Student: The target is a bacterial HIT domain-containing protein, or possibly one domain of it.

Target sequence: MRNQGCLFCKIVEGSEPSVKVTETKEFLVIKNKFPKAPIHVLVLDKKHREKTDTMEGKYSKECYWDKMMAAVYEAIKHLGLDKTGYKMINNGAGYHHFDHQHVHIMGGSKVEPGGPS

The starting design is a 74-residue minibinder: QPRKFSFERARRIFGDGDPEAQRLLEEIRELLRRIREALGGRAVIEFTDADNMRRRLREMRAMLRSFLRILLAQ

The two are predicted to dock like this:
């Protein structure tokens, strides 16, 4: 599924450059282009599923969070962050915005990554 | 600009008139505590603000339950 205005869709389909870290069947893990920590990755849904749907239960019968959290944990283990510490951020959808579902994982520092701005 | 999720702010937004939302907020807080404990204090999980949506609190709970289940299976 493609959305022409979505950067993450372009990354998933390969028309936008990215650095792949790991993946599962339904989720892609890439390096963040503008990292806020020594390790900063994004866990992206390979389909264009938006936070206005995922955060409102549309995909619960597909075990969406089980699959996404497994991909998140696989990324954490792959990067050794389960041993050194990490912050995971699920940004909420904006009130009138559609946003391709993704989660940030940050770590590789002794201090809490991406502290308050 | 998304704000960092705040339990205090969420309690004020939903108010005393939404006891299910207040219960969900307490469950989410407890899930976060258990996840942090399971990881020896080495993890922080954050959400940005969820606009007025009890359904989104349920999904936050579902997400955290899924993650805790994975951690406890290790």
């Amino acid at each position: 599924m493609r959305n022409q205005g979505c950067l993450f869709c372009k990354i998933v389909e390969g028309s936008e450059p990215s650095v792949k870290v790991t993946e599962t069947k339904e989720f892609l893990v890439i390096k963040n282009k503008f990292p806020k920590a020594p390790i900063h990755v994004l866990v992206l849904d390979k389909k264009h599923r938006e936070k206005t749907d995922t955060m409102e239960g549309k995909y619960s019968k597909e075990c969406y969070w089980d699959k996404m959290m497994a991909a998140v944990y696989e990324a954490i283990k792959h990067l050794g962050l389960d041993k050194t510490g990490y912050k995971m951020i699920n940004n909420g959808a904006g009130y009138h915005h559609f946003d391709h579902q993704h989660v940030h994982i940050m770590g590789g520092s002794k201090v809490e990554p991406g502290g308050p701005s | 600009q998304p704000r960092k999720f705040s339990f205090e702010r969420a309690r004020r937004i939903f108010g005393d008139g939404d006891p299910e939302a207040q219960r969900l907020l307490e469950e989410i807080r407890e899930l976060l505590r258990r996840i942090r404990e399971a990881l020896g204090g080495r993890a922080v999980i954050e959400f940005t603000d969820a606009d007025n949506m009890r359904r989104r609190l349920r999904e936050m709970r579902a997400m955290l339950r899924s993650f805790l289940r994975i951690l406890l299976a290790q």

Where does it sit on the target?

Tutor: Its strand pairs with the target strand from Tyr86 to Asn90, and its third helix lies against a helical surface that includes target Met55, Trp65, Met69 and Tyr73. Structures and outcomes here are computed, not measured, with each effect resting on how a predictive model scores the interface.

Student: Let's call the best design so far the reference and build each variant on it. How does Thr48His + Gln74Val fare?

Tutor: In the binder's strand, Thr48 rests on target Asn91 and hydrogen-bonds to the Gly92 backbone, while the terminal Gln74 meets target Tyr73. The variant scores about level with the start, which remains the reference. His48 contacts target Ile89 and Asn91 and makes backbone bonds to Asn90 and Gly92, and Val74 still meets Tyr73. The rearranged contacts apparently offer no net advantage.

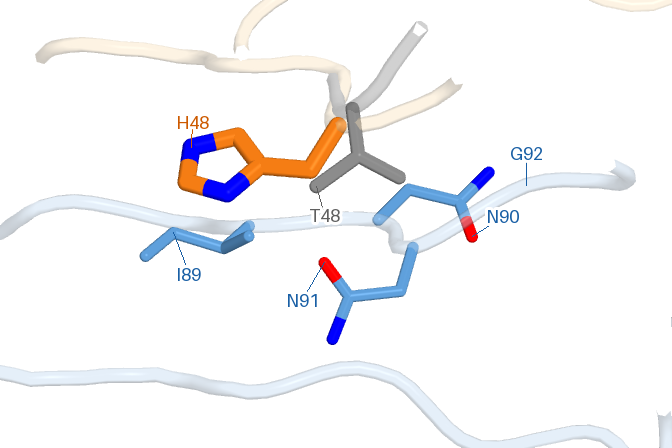
Thr48His beside target Ile89, Asn90, Asn91 and Gly92, with the old side chain gray, the new one orange and target residues blue. These views use one predicted model apiece and draw its polar contacts as dashes; only those that persist from model to model count as bonds in the text.

Student: What about Ser66Ala + Gln74Ser?

Tutor: Ser66, in the third helix, lies against target Trp65, Asp66 and Met69 and hydrogen-bonds to that aspartate; Gln74 touches target Tyr73. The result is essentially a tie, so neither substitution is kept. Ala66 retains the neighbours without the hydrogen bond, while Ser74 forms one to target Tyr73. The lost bond may matter little, or be offset.

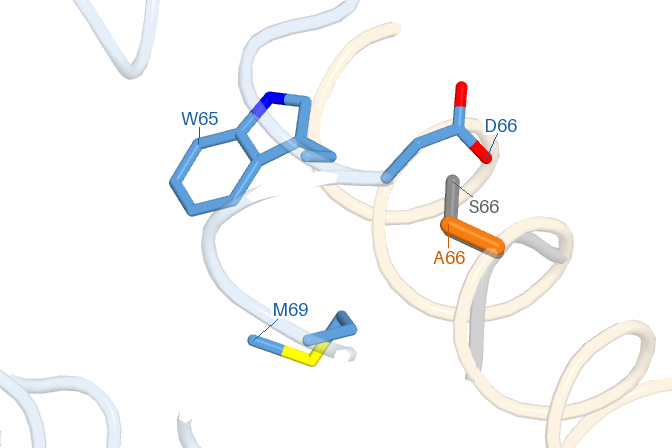
Ser66Ala with target Trp65, Asp66 and Met69.

Student: And Leu39Ala + Arg55Ala?

Tutor: Leu39, in the second helix, leans on target Tyr86, and Arg55, in the third, on target Glu56. This pair scores above the reference and is carried forward. Ala39 only grazes Tyr86, Ala55 still meets Glu56, and binder Arg42 moves its hydrogen bond from the backbone of target Lys83 to that of Asp82. Smaller side chains may let the binder settle differently, but neither substitution can be credited alone.

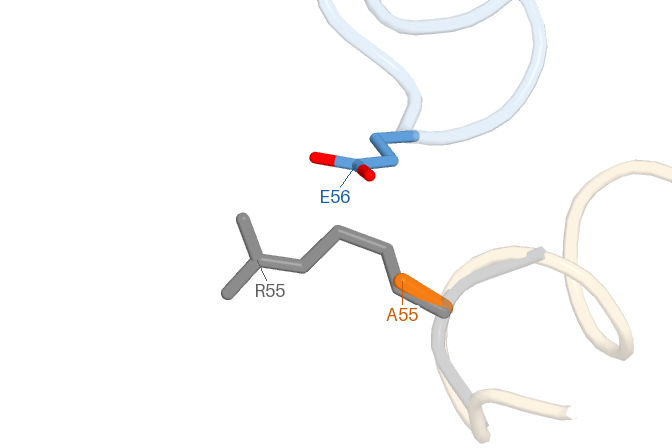
Arg55Ala next to target Glu56.

Student: What happens with Ala50Lys + Met63Ile?

Tutor: Loop residue Ala50 has no consistent partner, whereas Met63 reaches from the third helix to target Trp65, Met69, Met88 and Asn90. The variant scores much the same, and the reference stands. Lys50 finds target Tyr95, and Ile63 trades target Met88 and Asn90 for Met55, so gains and losses may cancel.

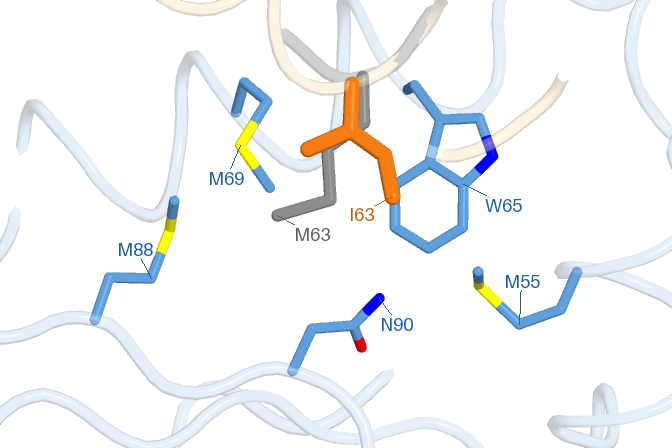
Met63Ile among target Met55, Trp65, Met69, Met88 and Asn90.

Student: How about Met63Phe + Ser66Ala?

Tutor: Both original residues touch target Trp65 and Met69, with the serine also bonded to target Asp66. This scores on a par with the reference and is set aside. Phe63 keeps methionine's neighbours and adds target Val103, while Ala66 gives up the hydrogen bonding. There seems to be room for a ring, without an evident reward.

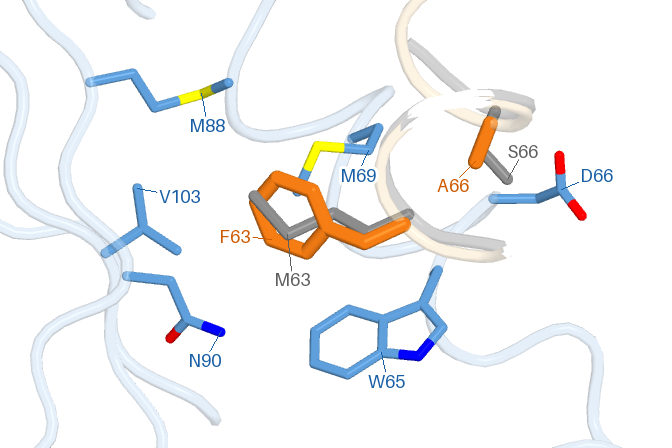
Met63Phe + Ser66Ala with target Trp65, Asp66, Met69, Met88, Asn90 and Val103.

Student: What does Phe47Gln + Ala62Lys do?

Tutor: Phe47, in the strand, sits against target Asn90, and Ala62, in the third helix, just brushes target Trp65. The variant scores far below the reference. No reliable placement emerges, so its contacts cannot be read. Losing the ring might loosen the binder's packing, or lysine might fit poorly beside the tryptophan; the two effects cannot be separated.

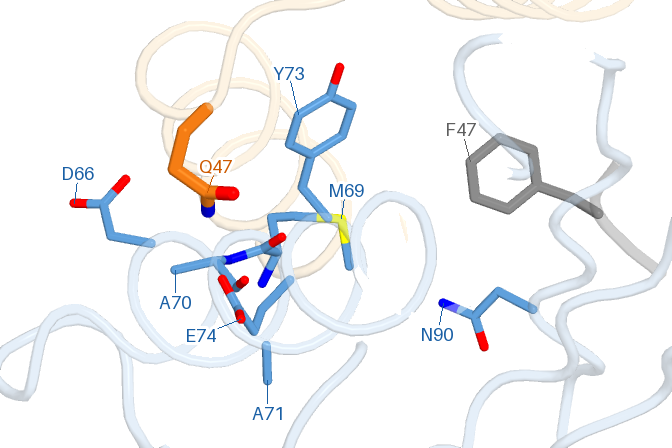
Phe47Gln laid onto the earlier design's pose, with target residues including Met69, Tyr73 and Asn90.

Student: And Asp51Pro?

Tutor: Asp51, in the loop after the strand, makes no lasting contact with the target. Proline scores above it, and this variant becomes the reference. Pro51 lies against target Gly94 and Tyr95. Binder Ala55 now meets target Met55 and binder Arg56 hydrogen-bonds to target Asn90, although binder Glu59 loses some contacts. Proline restricts the backbone and offers a nonpolar ring, which plausibly holds the loop in a shape that suits this surface.

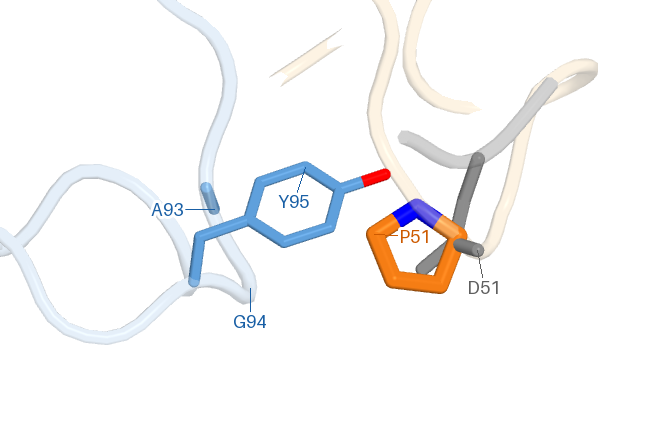
Asp51Pro beside target Ala93, Gly94 and Tyr95.

Student: What comes of Leu71Tyr?

Tutor: Leu71, late in the third helix, touches target Tyr73. The score hardly moves, so leucine stays. Tyr71 keeps that contact and hydrogen-bonds to target Tyr86, but binder Phe67 loses target Ile76, perhaps an even trade.

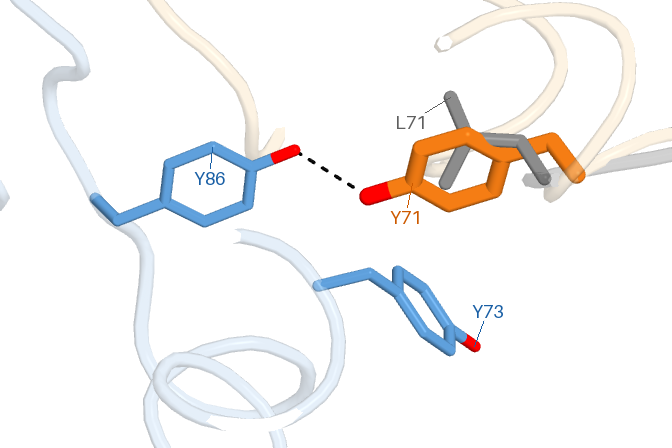
Leu71Tyr with target Tyr73 and Tyr86.

Student: And Ala43Met?

Tutor: Ala43, in the strand, rests on target Tyr86. The variant roughly matches the reference and is not retained. Methionine meets the same tyrosine and finds no new partner, suggesting that extra length adds little here.

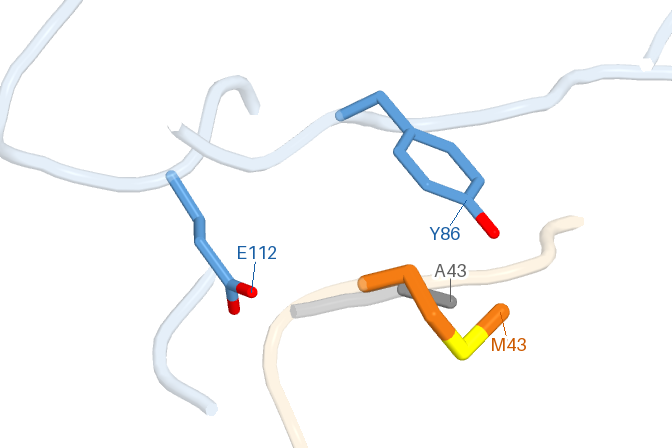
Ala43Met near target Tyr86 and Glu112.

Student: How does Glu46Asp + Ala50Glu compare?

Tutor: Strand residue Glu46 lies along target Lys87, forms a salt bridge with it, and makes backbone bonds to Met88 and Asn90. Ala50, in this reference, touches target Met55 and Gly92. The pair scores below the reference. Asp46 keeps the bridge and backbone bonds but packs against target Ile89 instead of Lys87, while Glu50 has no stable partner. Binder Pro51 also loses target Gly94, so either substitution could be unsettling the loop.

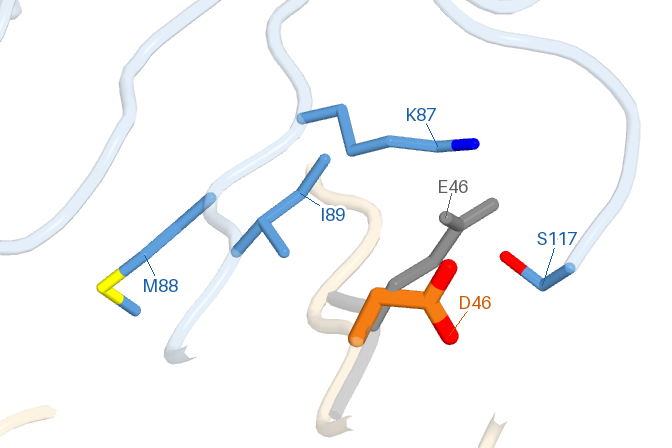
Glu46Asp with target Lys87, Met88, Ile89 and Ser117.

Student: What about Val44Glu?

Tutor: Val44 pairs its backbone with target Tyr86 and Met88 and touches Lys87 and Pro113. There is no appreciable change, and valine remains. Glu44 preserves the pairing and adds a salt bridge to target Lys87 but lets go of Pro113. The backbone pairing may count for more than the side chain.

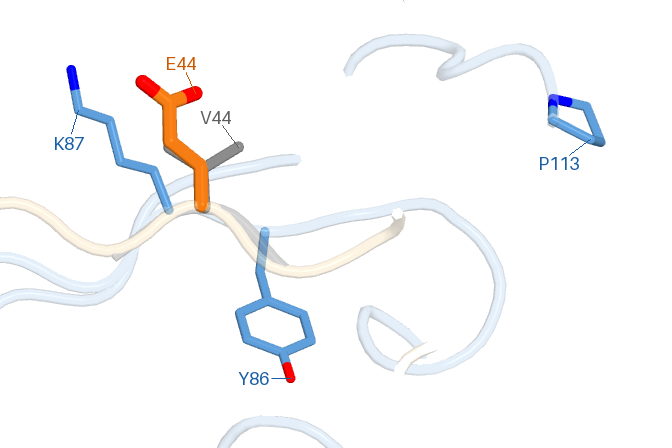
Val44Glu beside target Tyr86, Lys87 and Pro113.

Student: And Ser66Leu?

Tutor: Ser66 hydrogen-bonds to target Asp66 and touches Met69. Leucine scores about even with it and is not adopted. It lies against target Trp65, Asp66 and Met69 without hydrogen bonding. Together with the alanine variants, this suggests the hydroxyl is dispensable.

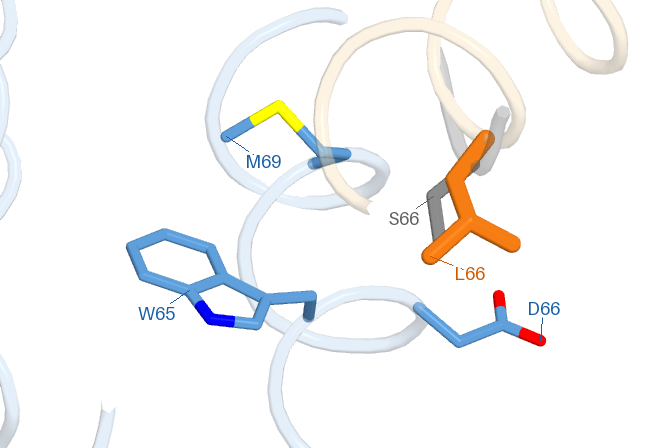
Ser66Leu against target Trp65, Asp66 and Met69.

Student: What does Glu46Asp do by itself?

Tutor: Glu46, as before, offers target Lys87 both packing and an opposite charge. Shortening it puts the score below the reference. The salt bridge and backbone bonds survive, but the packing on Lys87 goes. So do contacts around the loop: binder Pro51 with target Gly94, binder Ala55 with target Met55, and binder Arg56 with the target Asn90 backbone. Since the charge is unchanged, glutamate's extra reach probably matters.

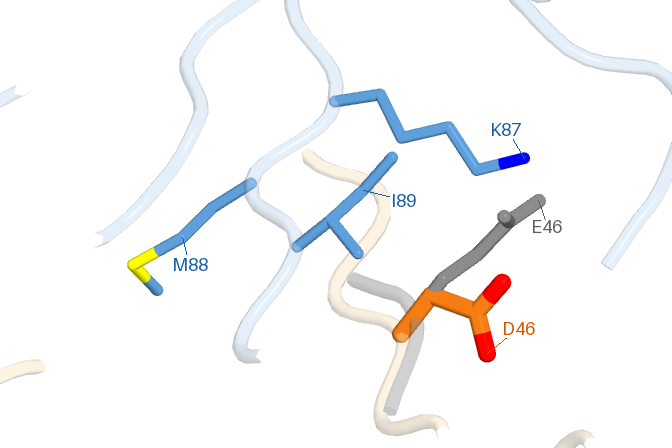
Glu46Asp with target Lys87, Met88 and Ile89.

Student: How does Asp49Leu fare?

Tutor: Loop residue Asp49 only skims target Gly92, Ala93 and Tyr95. The variant scores below the reference. Leu49 finds no regular partner, and those same contacts of binder Pro51, Ala55 and Arg56 disappear, with the arginine forming a salt bridge to target Glu56. Aspartate often stabilizes turns, so its role may be to shape the loop.

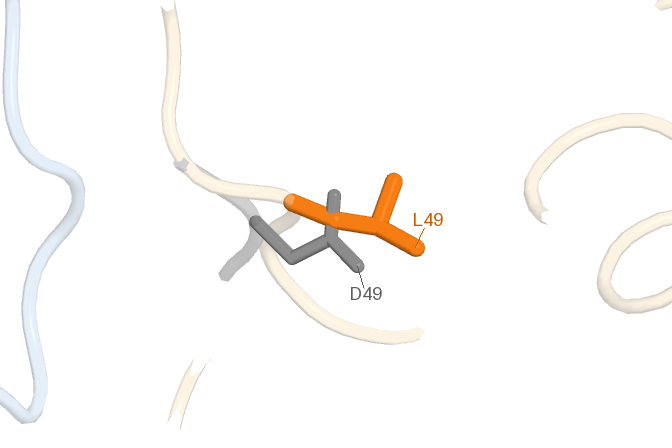
Asp49Leu, with no target residue near enough to be drawn.

Student: And Pro51Glu?

Tutor: Pro51 rests on target Gly94 and Tyr95. Glutamate scores below proline and, like the original aspartate, has no sustained contact. Binder Ala55 leaves target Met55, and binder Arg56 loses its bonds to target Asn90. That reversal supports the idea that proline organizes its surroundings.

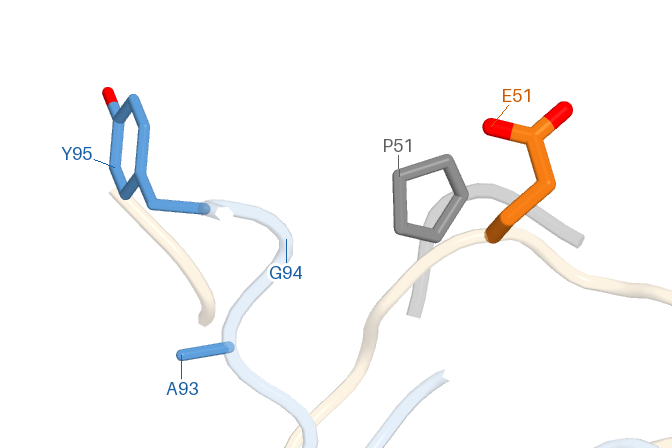
Pro51Glu near target Ala93, Gly94 and Tyr95.

Student: What happens with Ile70Glu?

Tutor: Ile70, in the third helix, contacts target Met69, Ala70 and Tyr73. The two designs score alike, leaving the reference in place. Glu70 still reaches Ala70 and Tyr73, though not Met69. This position may be exposed enough to accommodate a charge.

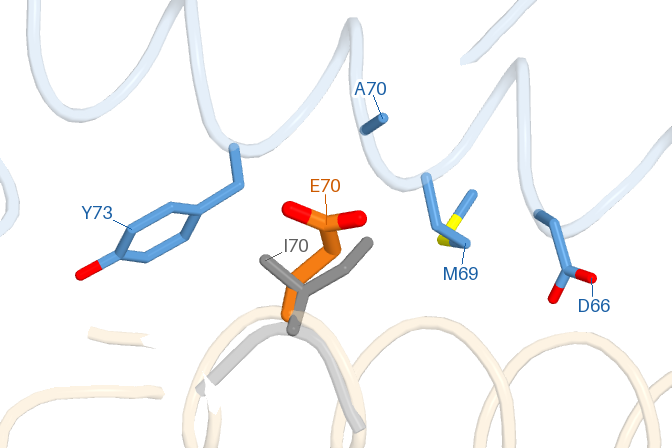
Ile70Glu with target Asp66, Met69, Ala70 and Tyr73.

Student: And Ala62Val?

Tutor: Ala62 is at the edge of contact with target Trp65. Valine scores neither clearly above nor below it, so alanine stays. Val62 sits more fully against the tryptophan, but that added contact seems to contribute little.

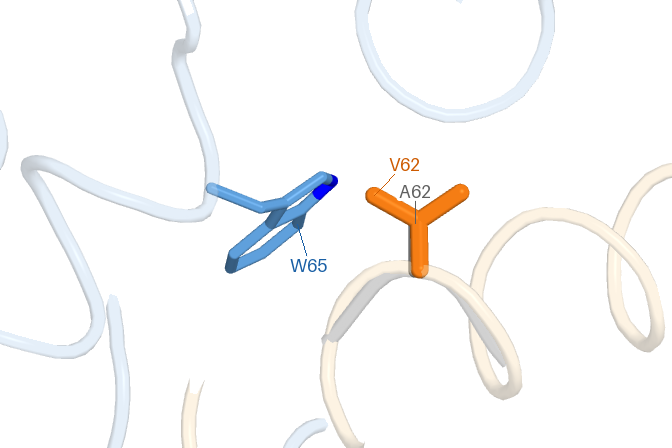
Ala62Val beside target Trp65.

Student: How about Phe47Tyr?

Tutor: Phe47 lies against target Asn90. With tyrosine, the design scores below the reference. The ring still meets Asn90, so that contact does not explain the drop. However, binder Pro51 loses target Gly94, and binder Arg56 leaves the target Asn90 backbone and pairs with Glu56. The added hydroxyl may disturb packing near the loop.

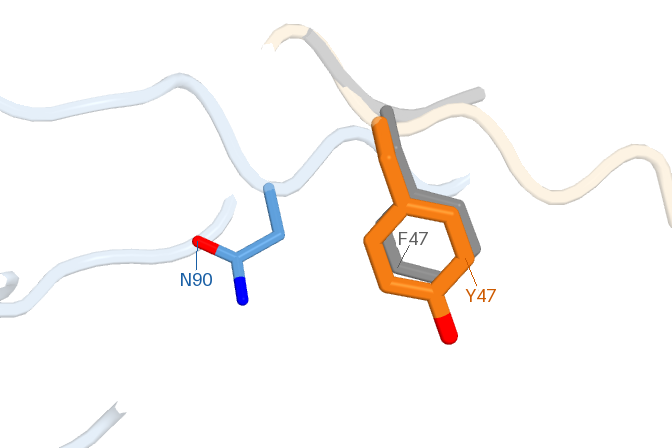
Phe47Tyr next to target Asn90.

Student: What does Pro51Thr + Phe67Met do?

Tutor: Pro51 touches target Gly94 and Tyr95, while Phe67, in the third helix, nestles among target Met69, Tyr73, Ile76, Tyr86 and Met88. This variant scores below the reference. Thr51 has no persistent contact, and Met67 retains only the two tyrosines. A looser loop or a less well filled hydrophobic patch could each be responsible.

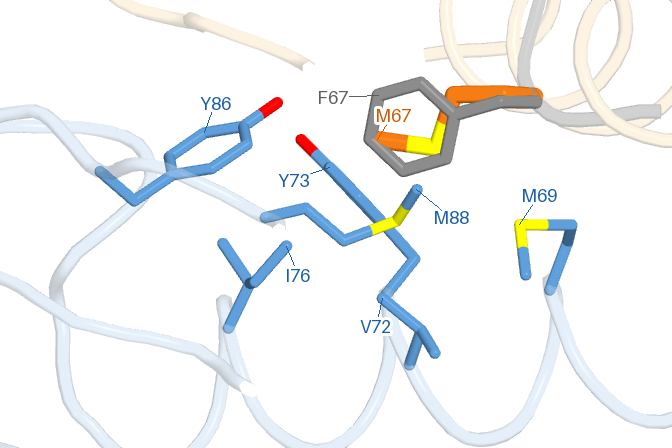
Phe67Met among target Met69, Val72, Tyr73, Ile76, Tyr86 and Met88.

Student: Which design is best overall?

Tutor: The one carrying Leu39Ala + Asp51Pro + Arg55Ala, which scores far above the start and has a confidently predicted interface.

Its sequence: QPRKFSFERARRIFGDGDPEAQRLLEEIRELLRRIREAAGGRAVIEFTDAPNMRARLREMRAMLRSFLRILLAQ

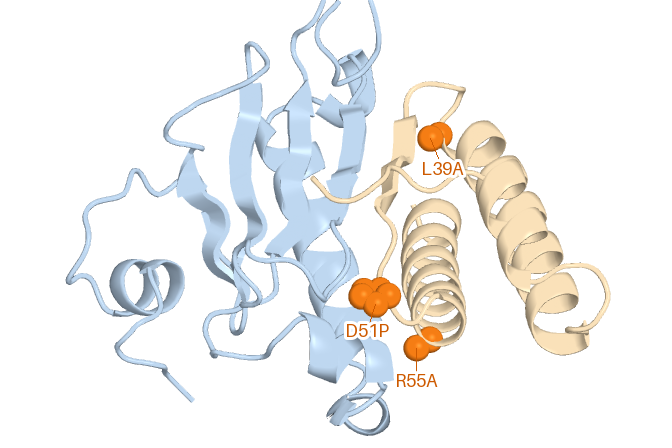
The whole final complex, with the target pale blue, the binder pale orange and side chains that differ from the start as orange spheres.

Student: So what does this target want from a binder?

Tutor: The predictions favor a strand whose backbone, from binder positions 42 to 48, pairs with target Tyr86 through Asn90. Along it they prefer glutamate to aspartate at 46, against target Lys87, and phenylalanine to tyrosine at 47. The following loop does best with Asp49 and with Pro51 against target Gly94 and Tyr95, an arrangement in which binder Arg56 bonds to target Asn90. Alanines at binder positions 39 and 55 are favored as a pair.

In the binder's third helix, nonpolar side chains at 63 and 67 cover the hydrophobic surface around target Trp65, Met69 and Tyr73, though no variant isolates either position. Binder positions 43, 44, 66, 70 and 71 tolerate the alternatives tried, as 62 does valine, without predicted gain. The predictions argue against combining Phe47Gln with Ala62Lys, and against substitutions in or near the loop that draw it away from target Gly94.